# Mutations in an antibody Fv against a plasmid stabilization protein

The target is a plasmid stabilization protein from Candidatus Magasanikbacteria: MHIFFHRVYLKRFHRLSPFIKRLTERTIQIFKENPFDPRLHNHVLHGSMNGRRAISVTHEVRIIFEEKDSHTIILFLDIGRHDQVY

The starting Fv, with heavy and light chains each numbered sequentially: VH: EVKLLESGGGLVQPGGSLKLSCAASGFTFSDYIMNWVRQAPGKGLEWIGEIFDHLNIANYTPSLKDKFIISRDNAKNTLYLQMIKVRSEDTALYYCVRITYSLPRRFSWGQGTLVTVSA VL: QAVVTQESALTTSPGETVTLTCRSSTGAVTTSNHANWVQEKPDHLFTGLIGGTSKRIPGVPARFSGSLIGDKAALTITGAQTEDEAIYFCALDYKLHTVFGGGTKLTVL

In silico complex, binder last:
Amino acid sequence: MHIFFHRVYLKRFHRLSPFIKRLTERTIQIFKENPFDPRLHNHVLHGSMNGRRAISVTHEVRIIFEEKDSHTIILFLDIGRHDQVY
Amino acid sequence: EVKLLESGGGLVQPGGSLKLSCAASGFTFSDYIMNWVRQAPGKGLEWIGEIFDHLNIANYTPSLKDKFIISRDNAKNTLYLQMIKVRSEDTALYYCVRITYSLPRRFSWGQGTLVTVSA
Amino acid sequence: QAVVTQESALTTSPGETVTLTCRSSTGAVTTSNHANWVQEKPDHLFTGLIGGTSKRIPGVPARFSGSLIGDKAALTITGAQTEDEAIYFCALDYKLHTVFGGGTKLTVL
């Protein structure tokens, strides 16, 4: 698994509070250990977000990502509160 | 098998500096948050801090923030602890620790490197 | 800064049930603190027992269990054995840092 970060993700990540940054790094480590860990709530998105997936950092904060090449390449597209990324 | 080997400990005078290393093997080092923990003689464990793999973000126990710098070199599979202006209370065994965050959370410990601060 | 408090020492006998506790200065311990329990034996041999409140680490004997009791995290040894004589640390996860307790010296006589 190779994870890449879109510049939108990086920009929004850098603006997160220190606490949310810490939780995000742990979420990414959980994702690397098991992408389908129940705590991640990993699910497909629909409509304008078709072809993308989301995982949860908190109740409110999500990472939006795409999978490519049979799940070997992961592109983290965006991070933020539900109302900011959907 | 996860292996963590600390080095660079030894005798240092008060006010001096010292850089500890931890060589990691048996896992993909860049995938994991890495930690330093210390144990003063006859005392309990004290978490020093952690470092994330890709953004040079380190978190520290607040009272220790200005005493230590944690860094890592993913190309060399090595974790570092820079000790600054050491004092006698910094005498301790220093452990490199990997913590996993899938449940159950697992701590993997090195054997420690001894730092002795003596005039 | 949070303080994590454990009993300094406890004594038990082989076959007895003993419970060690882990208290947070900031309030009740919850699953969000992900209490971890670690056993230290001579010389500085650390073995993980519980990794996140109640989740026993694979290979750890079934007599070790973790829980929340009242406002505290707890480690229960059901049917203590002489080899369980050790120092037991808990670690609690806080927003920006992790804190170890002072350790409980368990004596098995």
């Amino acid at each position: 698994m190779h994870i890449f970060f879109h510049r939108v993700y990086l920009k929004r990540f850098h603006r997160l509070s220190p606490f949310i940054k810490r939780l995000t790094e742990r979420t990414i480590q959980i994702f690397k250990e098991n992408p389908f860990d129940p705590r991640l709530h990993n699910h497909v998105l629909h409509g304008s977000m078709n072809g993308r997936r989301a995982i949860s950092v908190t109740h409110e904060v999500r990472i939006i990502f795409e999978e490519k090449d049979s799940h070997t390449i992961i592109l983290f597209l965006d991070i933020g509160r539900h109302d900011q990324v959907y | 098998e996860v292996k963590l080997l600390e080095s660079g400990g030894g005798l240092v005078q008060p006010g001096g500096s010292l850089k500890l290393s931890c060589a990691a093997s048996g896992f993909t080092f860049s995938d994991y948050i890495m930690n330093w923990v210390r144990q003063a003689p006859g005392k309990g464990l004290e978490w020093i801090g952690e470092i994330f793999d890709h953004l040079n973000i380190a978190n520290y126990t607040p009272s220790l923030k200005d005493k230590f710098i944690i860094s890592r070199d993913n190309a060399k599979n090595t974790l570092y602890l820079q000790m600054i202006k050491v004092r006698s209370e910094d005498t301790a065994l220093y452990y490199c620790v990997r913590i996993t965050y899938s449940l159950p959370r697992r701590f993997s410990w090195g054997q420690g490197t001894l730092v002795t601060v003596s005039a | 800064q949070a303080v994590v408090t454990q009993e300094s020492a406890l004594t038990t006998s082989p076959g007895e049930t003993v419970t060690l506790t882990c208290r947070s200065s900031t309030g009740a311990v919850t699953t969000s603190n992900h209490a971890n329990w670690v056993q230290e034996k001579p010389d500085h041999l650390f073995t993980g027992l519980i990794g996140g409140t109640s989740k026993r680490i694979p290979g750890v004997p079934a007599r070790f269990s973790g829980s929340l009791i009242g406002d505290k995290a707890a480690l229960t040894i059901t049917g203590a054995q002489t080899e369980d004589e050790a120092i037991y640390f808990c670690a609690l996860d806080y927003k920006l840092h992790t804190v170890f307790g002072g350790g409980t010296k368990l004596t098995v006589l």

All structures and mutation effects described here are inferred from computed predictions, and none is measured.

Variant 1. Heavy L55P and light K95E are made together. Heavy L55, in CDR-H2, packs against target F13, while light K95, in CDR-L3, rests on target F19 and forms a backbone hydrogen bond with target R22. The variant is predicted to engage the target about as strongly as the running best, the starting design, which stays. Both new residues keep these contacts, although heavy H54 loses its hydrogen bond to target E25 and heavy I57 leaves target F13.

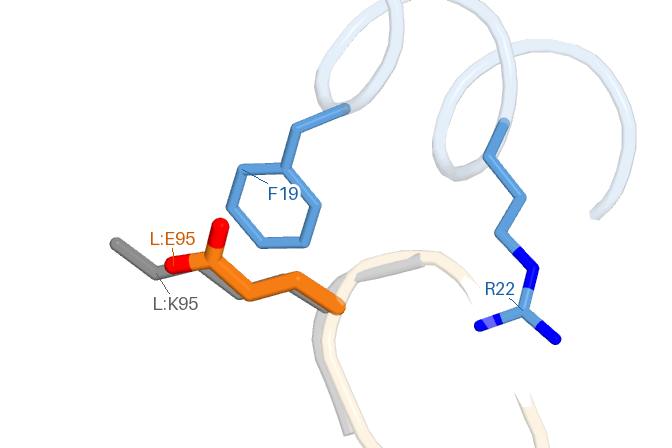
Light K95E beside target F19 and R22, with the old side chain gray, the new one orange and target residues blue. Throughout, dashed lines are the polar contacts of just the one model drawn; the text goes by what most predictions agree on, which may be fewer bonds.

Variant 2. Heavy Y101D replaces a CDR-H3 tyrosine that lies against target R26, Q29 and I30 and makes backbone hydrogen bonds with target E33 and R39. The computed verdict is detrimental. Aspartate retains these contacts and adds a hydrogen bond to target Q29, but light D93 loses its salt bridge to target R22. A small, charged group probably covers this helical surface less well than an aromatic ring.

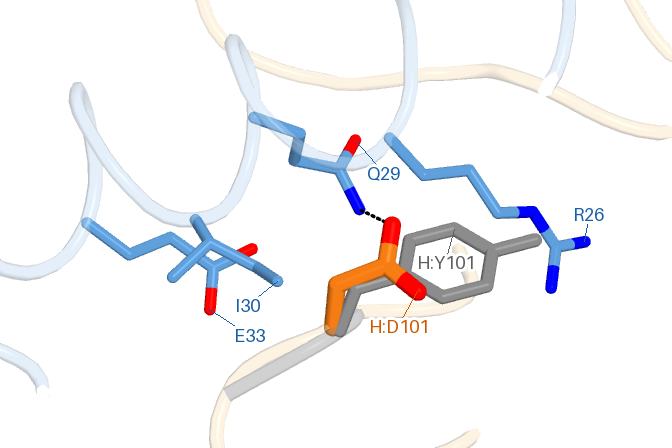
Heavy Y101D with target R26, Q29, I30 and E33.

Variant 3. Heavy L103I alters a CDR-H3 residue that leans on target R39. Carrying it, the binder is expected to bind much like the running best, which is retained. Isoleucine makes the same contact, suggesting that either branching pattern suits this spot.

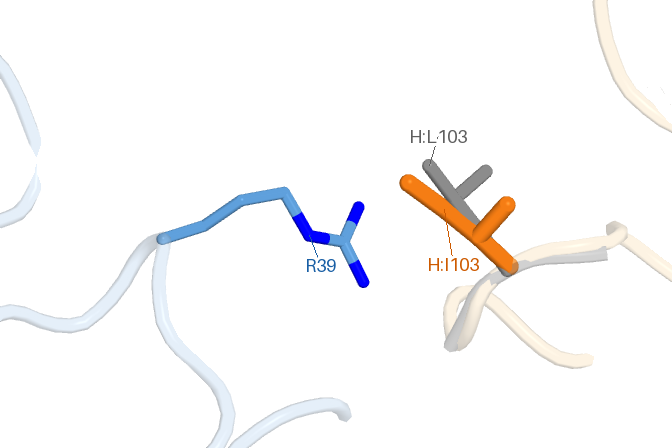
Heavy L103I with target R39.

Variant 4. Light K95L and L96V change neighbors in CDR-L3. Light K95 contacts target F19 and R22, and light L96 sits against target P18 and F19. The pair is predicted to leave the binder far less able to bind. Light L95 loses the backbone hydrogen bond to target R22, and light V96 no longer reaches target F19. The salt bridge from light D93 to target R22 also disappears. A loosened hold by this loop is a likely cause, though neither mutation can be blamed alone.

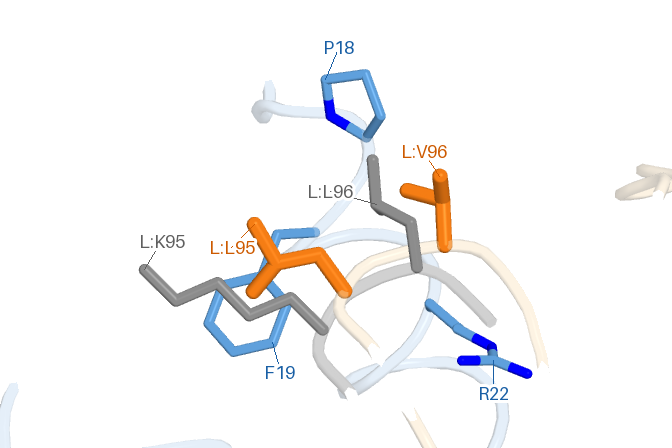
Light K95L and L96V with target P18, F19 and R22.

Variant 5. Light K95E is now made alone, replacing the lysine that meets target F19 and R22. Modelled binding is reduced. Glutamate preserves both the packing and the backbone hydrogen bond, so the contacts explain neither the decline nor the difference from variant 1.

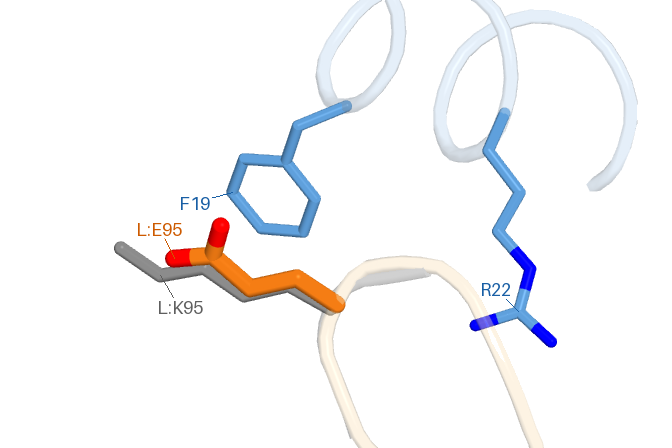
Light K95E with target F19 and R22.

Variant 6. Heavy D31Y and E50W exchange acids for aromatics. Heavy D31, in CDR-H1, forms a salt bridge with target K32, and heavy E50, in CDR-H2, pairs with target R22 and R26. With both mutations in place, the binder is expected to bind far worse. It adopts a different pose, in which the heavy Y31 backbone hydrogen bonds to that of target D69 and heavy W50 has no lasting contact. The lost charge pairs, the added bulk or both may disfavor the original orientation.

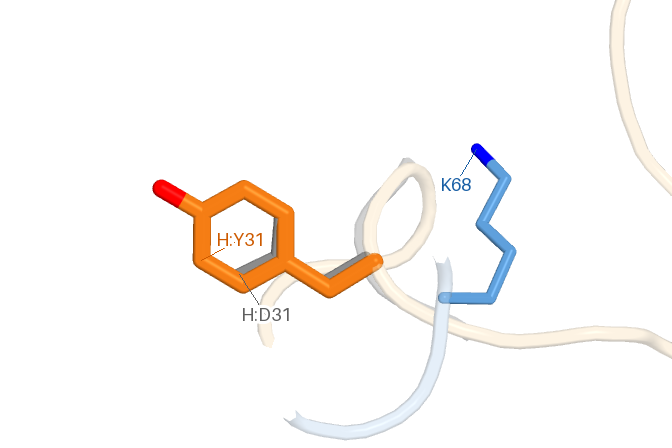
Heavy D31Y with target K68, showing the old binder laid onto the new pose.

Variant 7. Heavy Y32H is combined with light H97D. Heavy Y32, in CDR-H1, packs against target Q29 and E33, while light H97, in CDR-L3, only grazes target R22. The variant is predicted to engage the target much less strongly than the running best. Light D97 gains a backbone hydrogen bond to target R22, but heavy H32 merely brushes target Q29. Heavy D31 and light D93 lose their salt bridges to target K32 and R22, respectively, and heavy I99 loses its backbone hydrogen bond to target Q29. These scattered losses probably outweigh the gain.

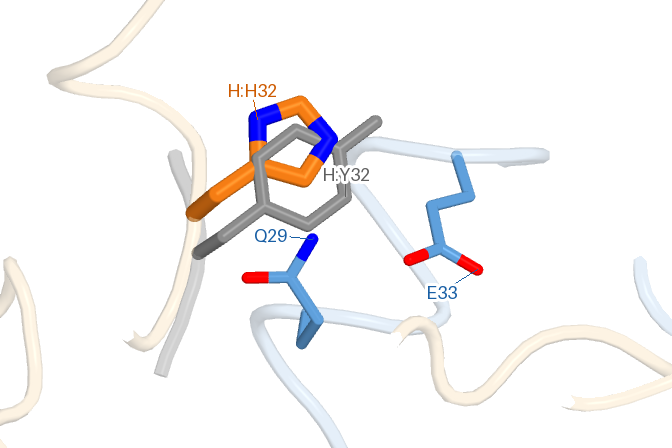
Heavy Y32H with target Q29 and E33.

Variant 8. Light D93E and K95G both fall in CDR-L3, where D93 forms salt bridges with target R22 and R26 and K95 contacts target F19 and R22. The computed verdict is strongly detrimental. Light E93 pairs only with target R26, light G95 gives up both former contacts, and heavy E50 also loses its salt bridge to target R22. A longer acid beside a flexible glycine may disturb the arrangement around that arginine.

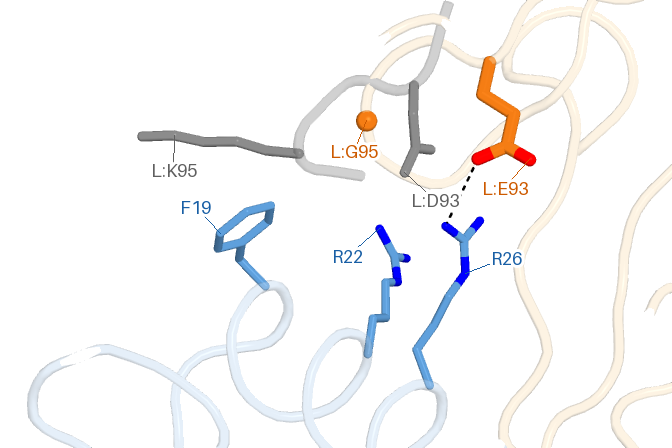
Light D93E and K95G with target F19, R22 and R26.

Variant 9. Light T98L replaces a CDR-L3 threonine in faint contact with target R22 and R26. Carrying it, the binder is predicted to bind worse than the running best. Leucine makes no persistent target contact, and heavy R105 comes near the like charge of target R39. A small polar residue may fit better beside the arginines, although the evidence is indirect.

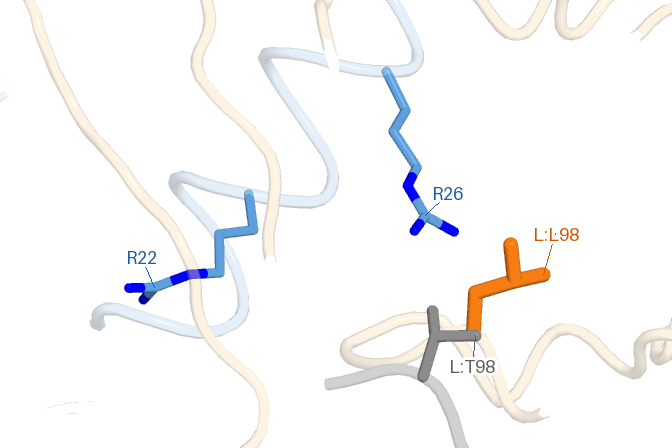
Light T98L with target R22 and R26.

Variant 10. Heavy D31E lengthens the acid paired with target K32, and light L96K puts a charge on the residue covering target P18 and F19. The pair is expected to leave the binder less able to bind. Heavy E31 makes backbone hydrogen bonds with target Q29 and K32 but no salt bridge. Light K96 leaves the nonpolar patch and only skims target R22, while heavy I99 and light K95 lose their backbone hydrogen bonds to the target. Either mutation could account for the decline.

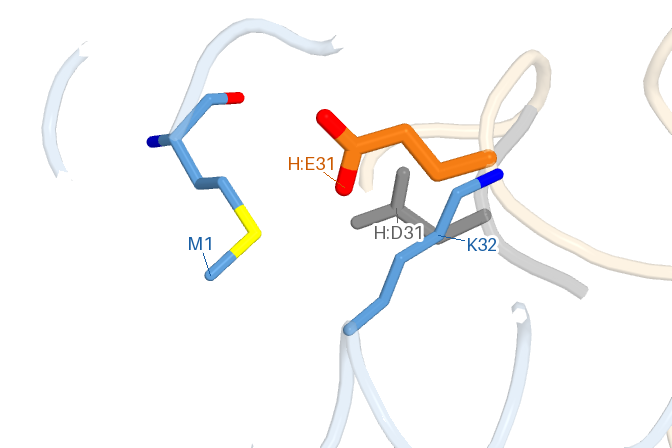
Heavy D31E with target M1 and K32.

Variant 11. Heavy Y101L and R105M alter CDR-H3. Heavy Y101 spans target R26, Q29 and I30 and bonds through the backbone to target E33 and R39, while heavy R105 lies near the like-charged target R26. Modelled binding is greatly reduced. The binder shifts, placing heavy L101 against target H14 and leaving heavy M105 without a stable contact. Any relief of repulsion seems insufficient. Losing the tyrosine is a plausible cause, consistent with variant 2, but is not isolated here.

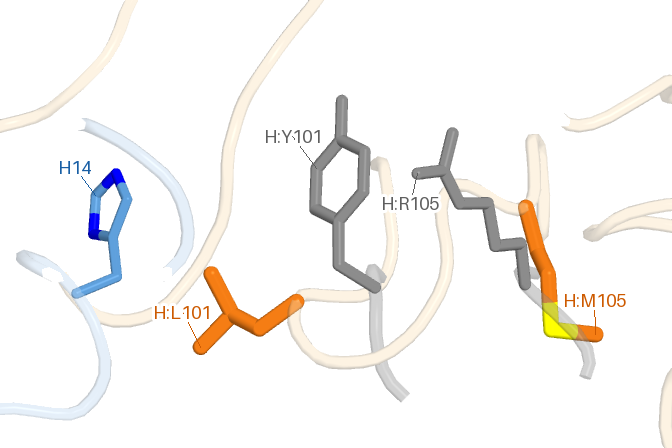
Heavy Y101L and R105M with target H14, showing the old binder laid onto the new pose.

Variant 12. Light K95Q puts a neutral amide in place of the lysine contacting target F19 and R22. With it, the binder is expected to bind about the same, and the starting design remains the running best. Glutamine keeps both contacts, although heavy I57 slips off target F13. The positive charge at light 95 appears dispensable.

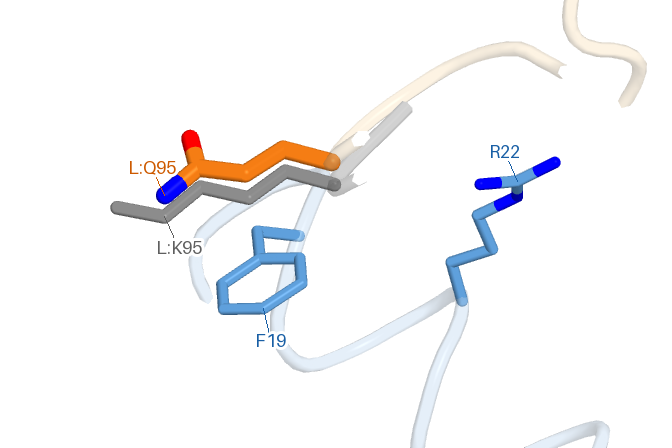
Light K95Q with target F19 and R22.

Variant 13. Heavy D53A removes a CDR-H2 acid that forms a salt bridge with target K32 but also sits close to target E25. The variant is predicted to engage the target more strongly and becomes the running best. Alanine forgoes the salt bridge and makes a backbone hydrogen bond with target E25, while heavy I57 loses contact with target F13. Repulsion between the acids probably cost more than the salt bridge supplied, especially as heavy D31 already pairs with target K32.

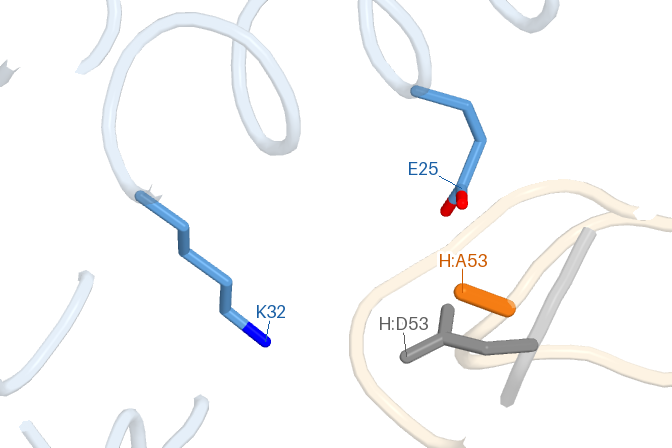
Heavy D53A with target E25 and K32.

Variant 14. Heavy F52K and L55K are added to the D53A design. In CDR-H2, heavy F52 lies across target K21, R22 and E25, and heavy L55 meets target F13. The computed verdict is strongly detrimental, and the running best stands. No reliable pose emerges, so new contacts cannot be assigned. Replacing nonpolar packing with positive charges near target K21 and R22 is a possible cause.

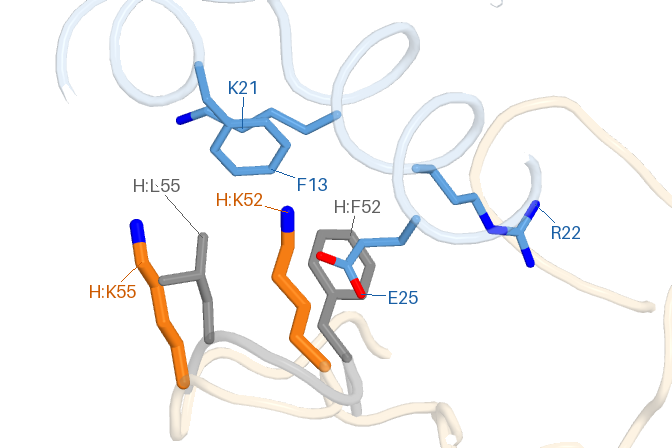
Heavy F52K and L55K with target F13, K21, R22 and E25, showing the variant laid onto the earlier design's pose.

Variant 15. Light H34Y and K95E are added to the D53A design. Light H34, in CDR-L1, has no regular target contact, and light K95 meets target F19 and R22. Carrying both, the binder is predicted to bind better and becomes the running best. Light Y34 just reaches target R39, and light E95 keeps the lysine's contacts, which does little to explain the gain. K95E was unfavorable alone in the starting design and H34Y is untested alone, so neither can take the credit.

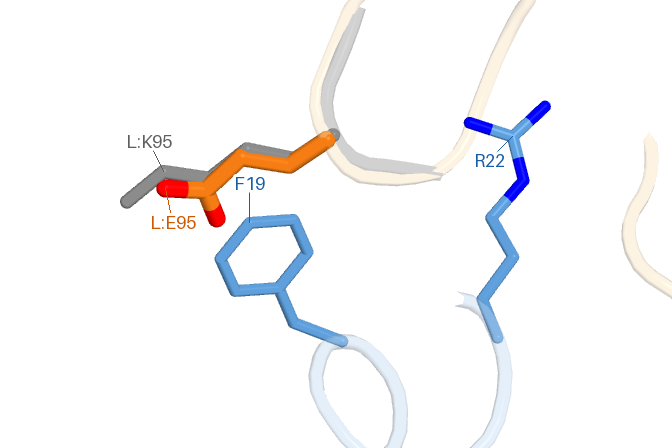
Light K95E with target F19 and R22.

Variant 16. Light K55N changes a CDR-L2 residue with no sustained target contact, and light L96I changes the leucine on target P18 and F19. The pair is expected to leave the binder about as able to bind as the running best and is not carried forward. Light N55 stays clear of the target, and light I96 keeps both contacts, probably because it matches leucine in size and nonpolar character. New hydrogen bonds from heavy H54 to target E25 and from light T98 to target R22 bring no evident advantage.

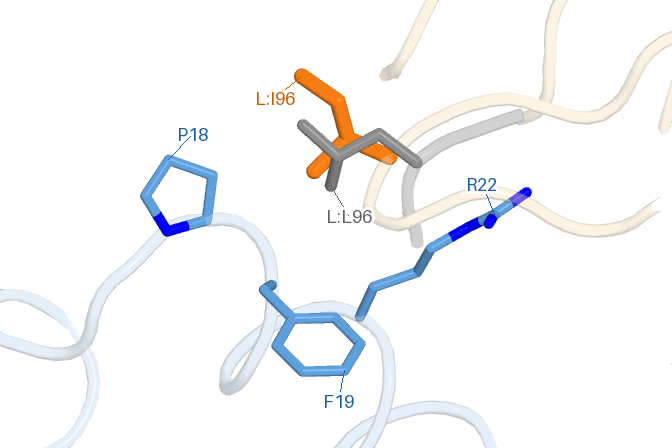
Light L96I with target P18, F19 and R22.

The best design overall is variant 15, which carries heavy D53A, light H34Y and light K95E. It has a confidently modelled interface and is predicted to bind far better than the starting design.

Its sequence is: VH: EVKLLESGGGLVQPGGSLKLSCAASGFTFSDYIMNWVRQAPGKGLEWIGEIFAHLNIANYTPSLKDKFIISRDNAKNTLYLQMIKVRSEDTALYYCVRITYSLPRRFSWGQGTLVTVSA VL: QAVVTQESALTTSPGETVTLTCRSSTGAVTTSNYANWVQEKPDHLFTGLIGGTSKRIPGVPARFSGSLIGDKAALTITGAQTEDEAIYFCALDYELHTVFGGGTKLTVL

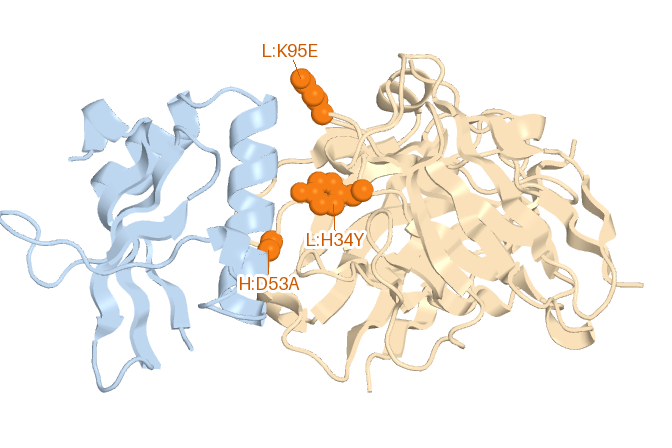
The final complex, with the target pale blue, the binder pale orange and side chains that differ from the start as orange spheres.

The predictions favor a binder that meets the target's largely helical site with well-placed acids and aromatic rings. Heavy E50 and light D93 pair with target R22, light D93 also with target R26, and heavy D31 with target K32. Tyrosines at heavy 32 and 101 cover the surface around target Q29, and heavy F52 lies across target K21, R22 and E25. Leucine or isoleucine at light 96 suits target P18 and F19. Near target E25, heavy 53 is better as a small neutral residue than as an acid. Light 95 can hold its contacts with target F19 and R22 as lysine, glutamine or glutamate, though the value of glutamate depends on the other mutations present.

The predictions disfavor aspartate at heavy 101 and leucine at light 98. On evidence from paired mutations only, they also argue against removing or lengthening the salt-bridging acids at heavy 31, heavy 50 and light 93, shrinking heavy Y32 or light L96, and putting lysine at the nonpolar contact positions. Above all, they favor preserving the contacts around target R22, which are weakened in many of the poorest variants.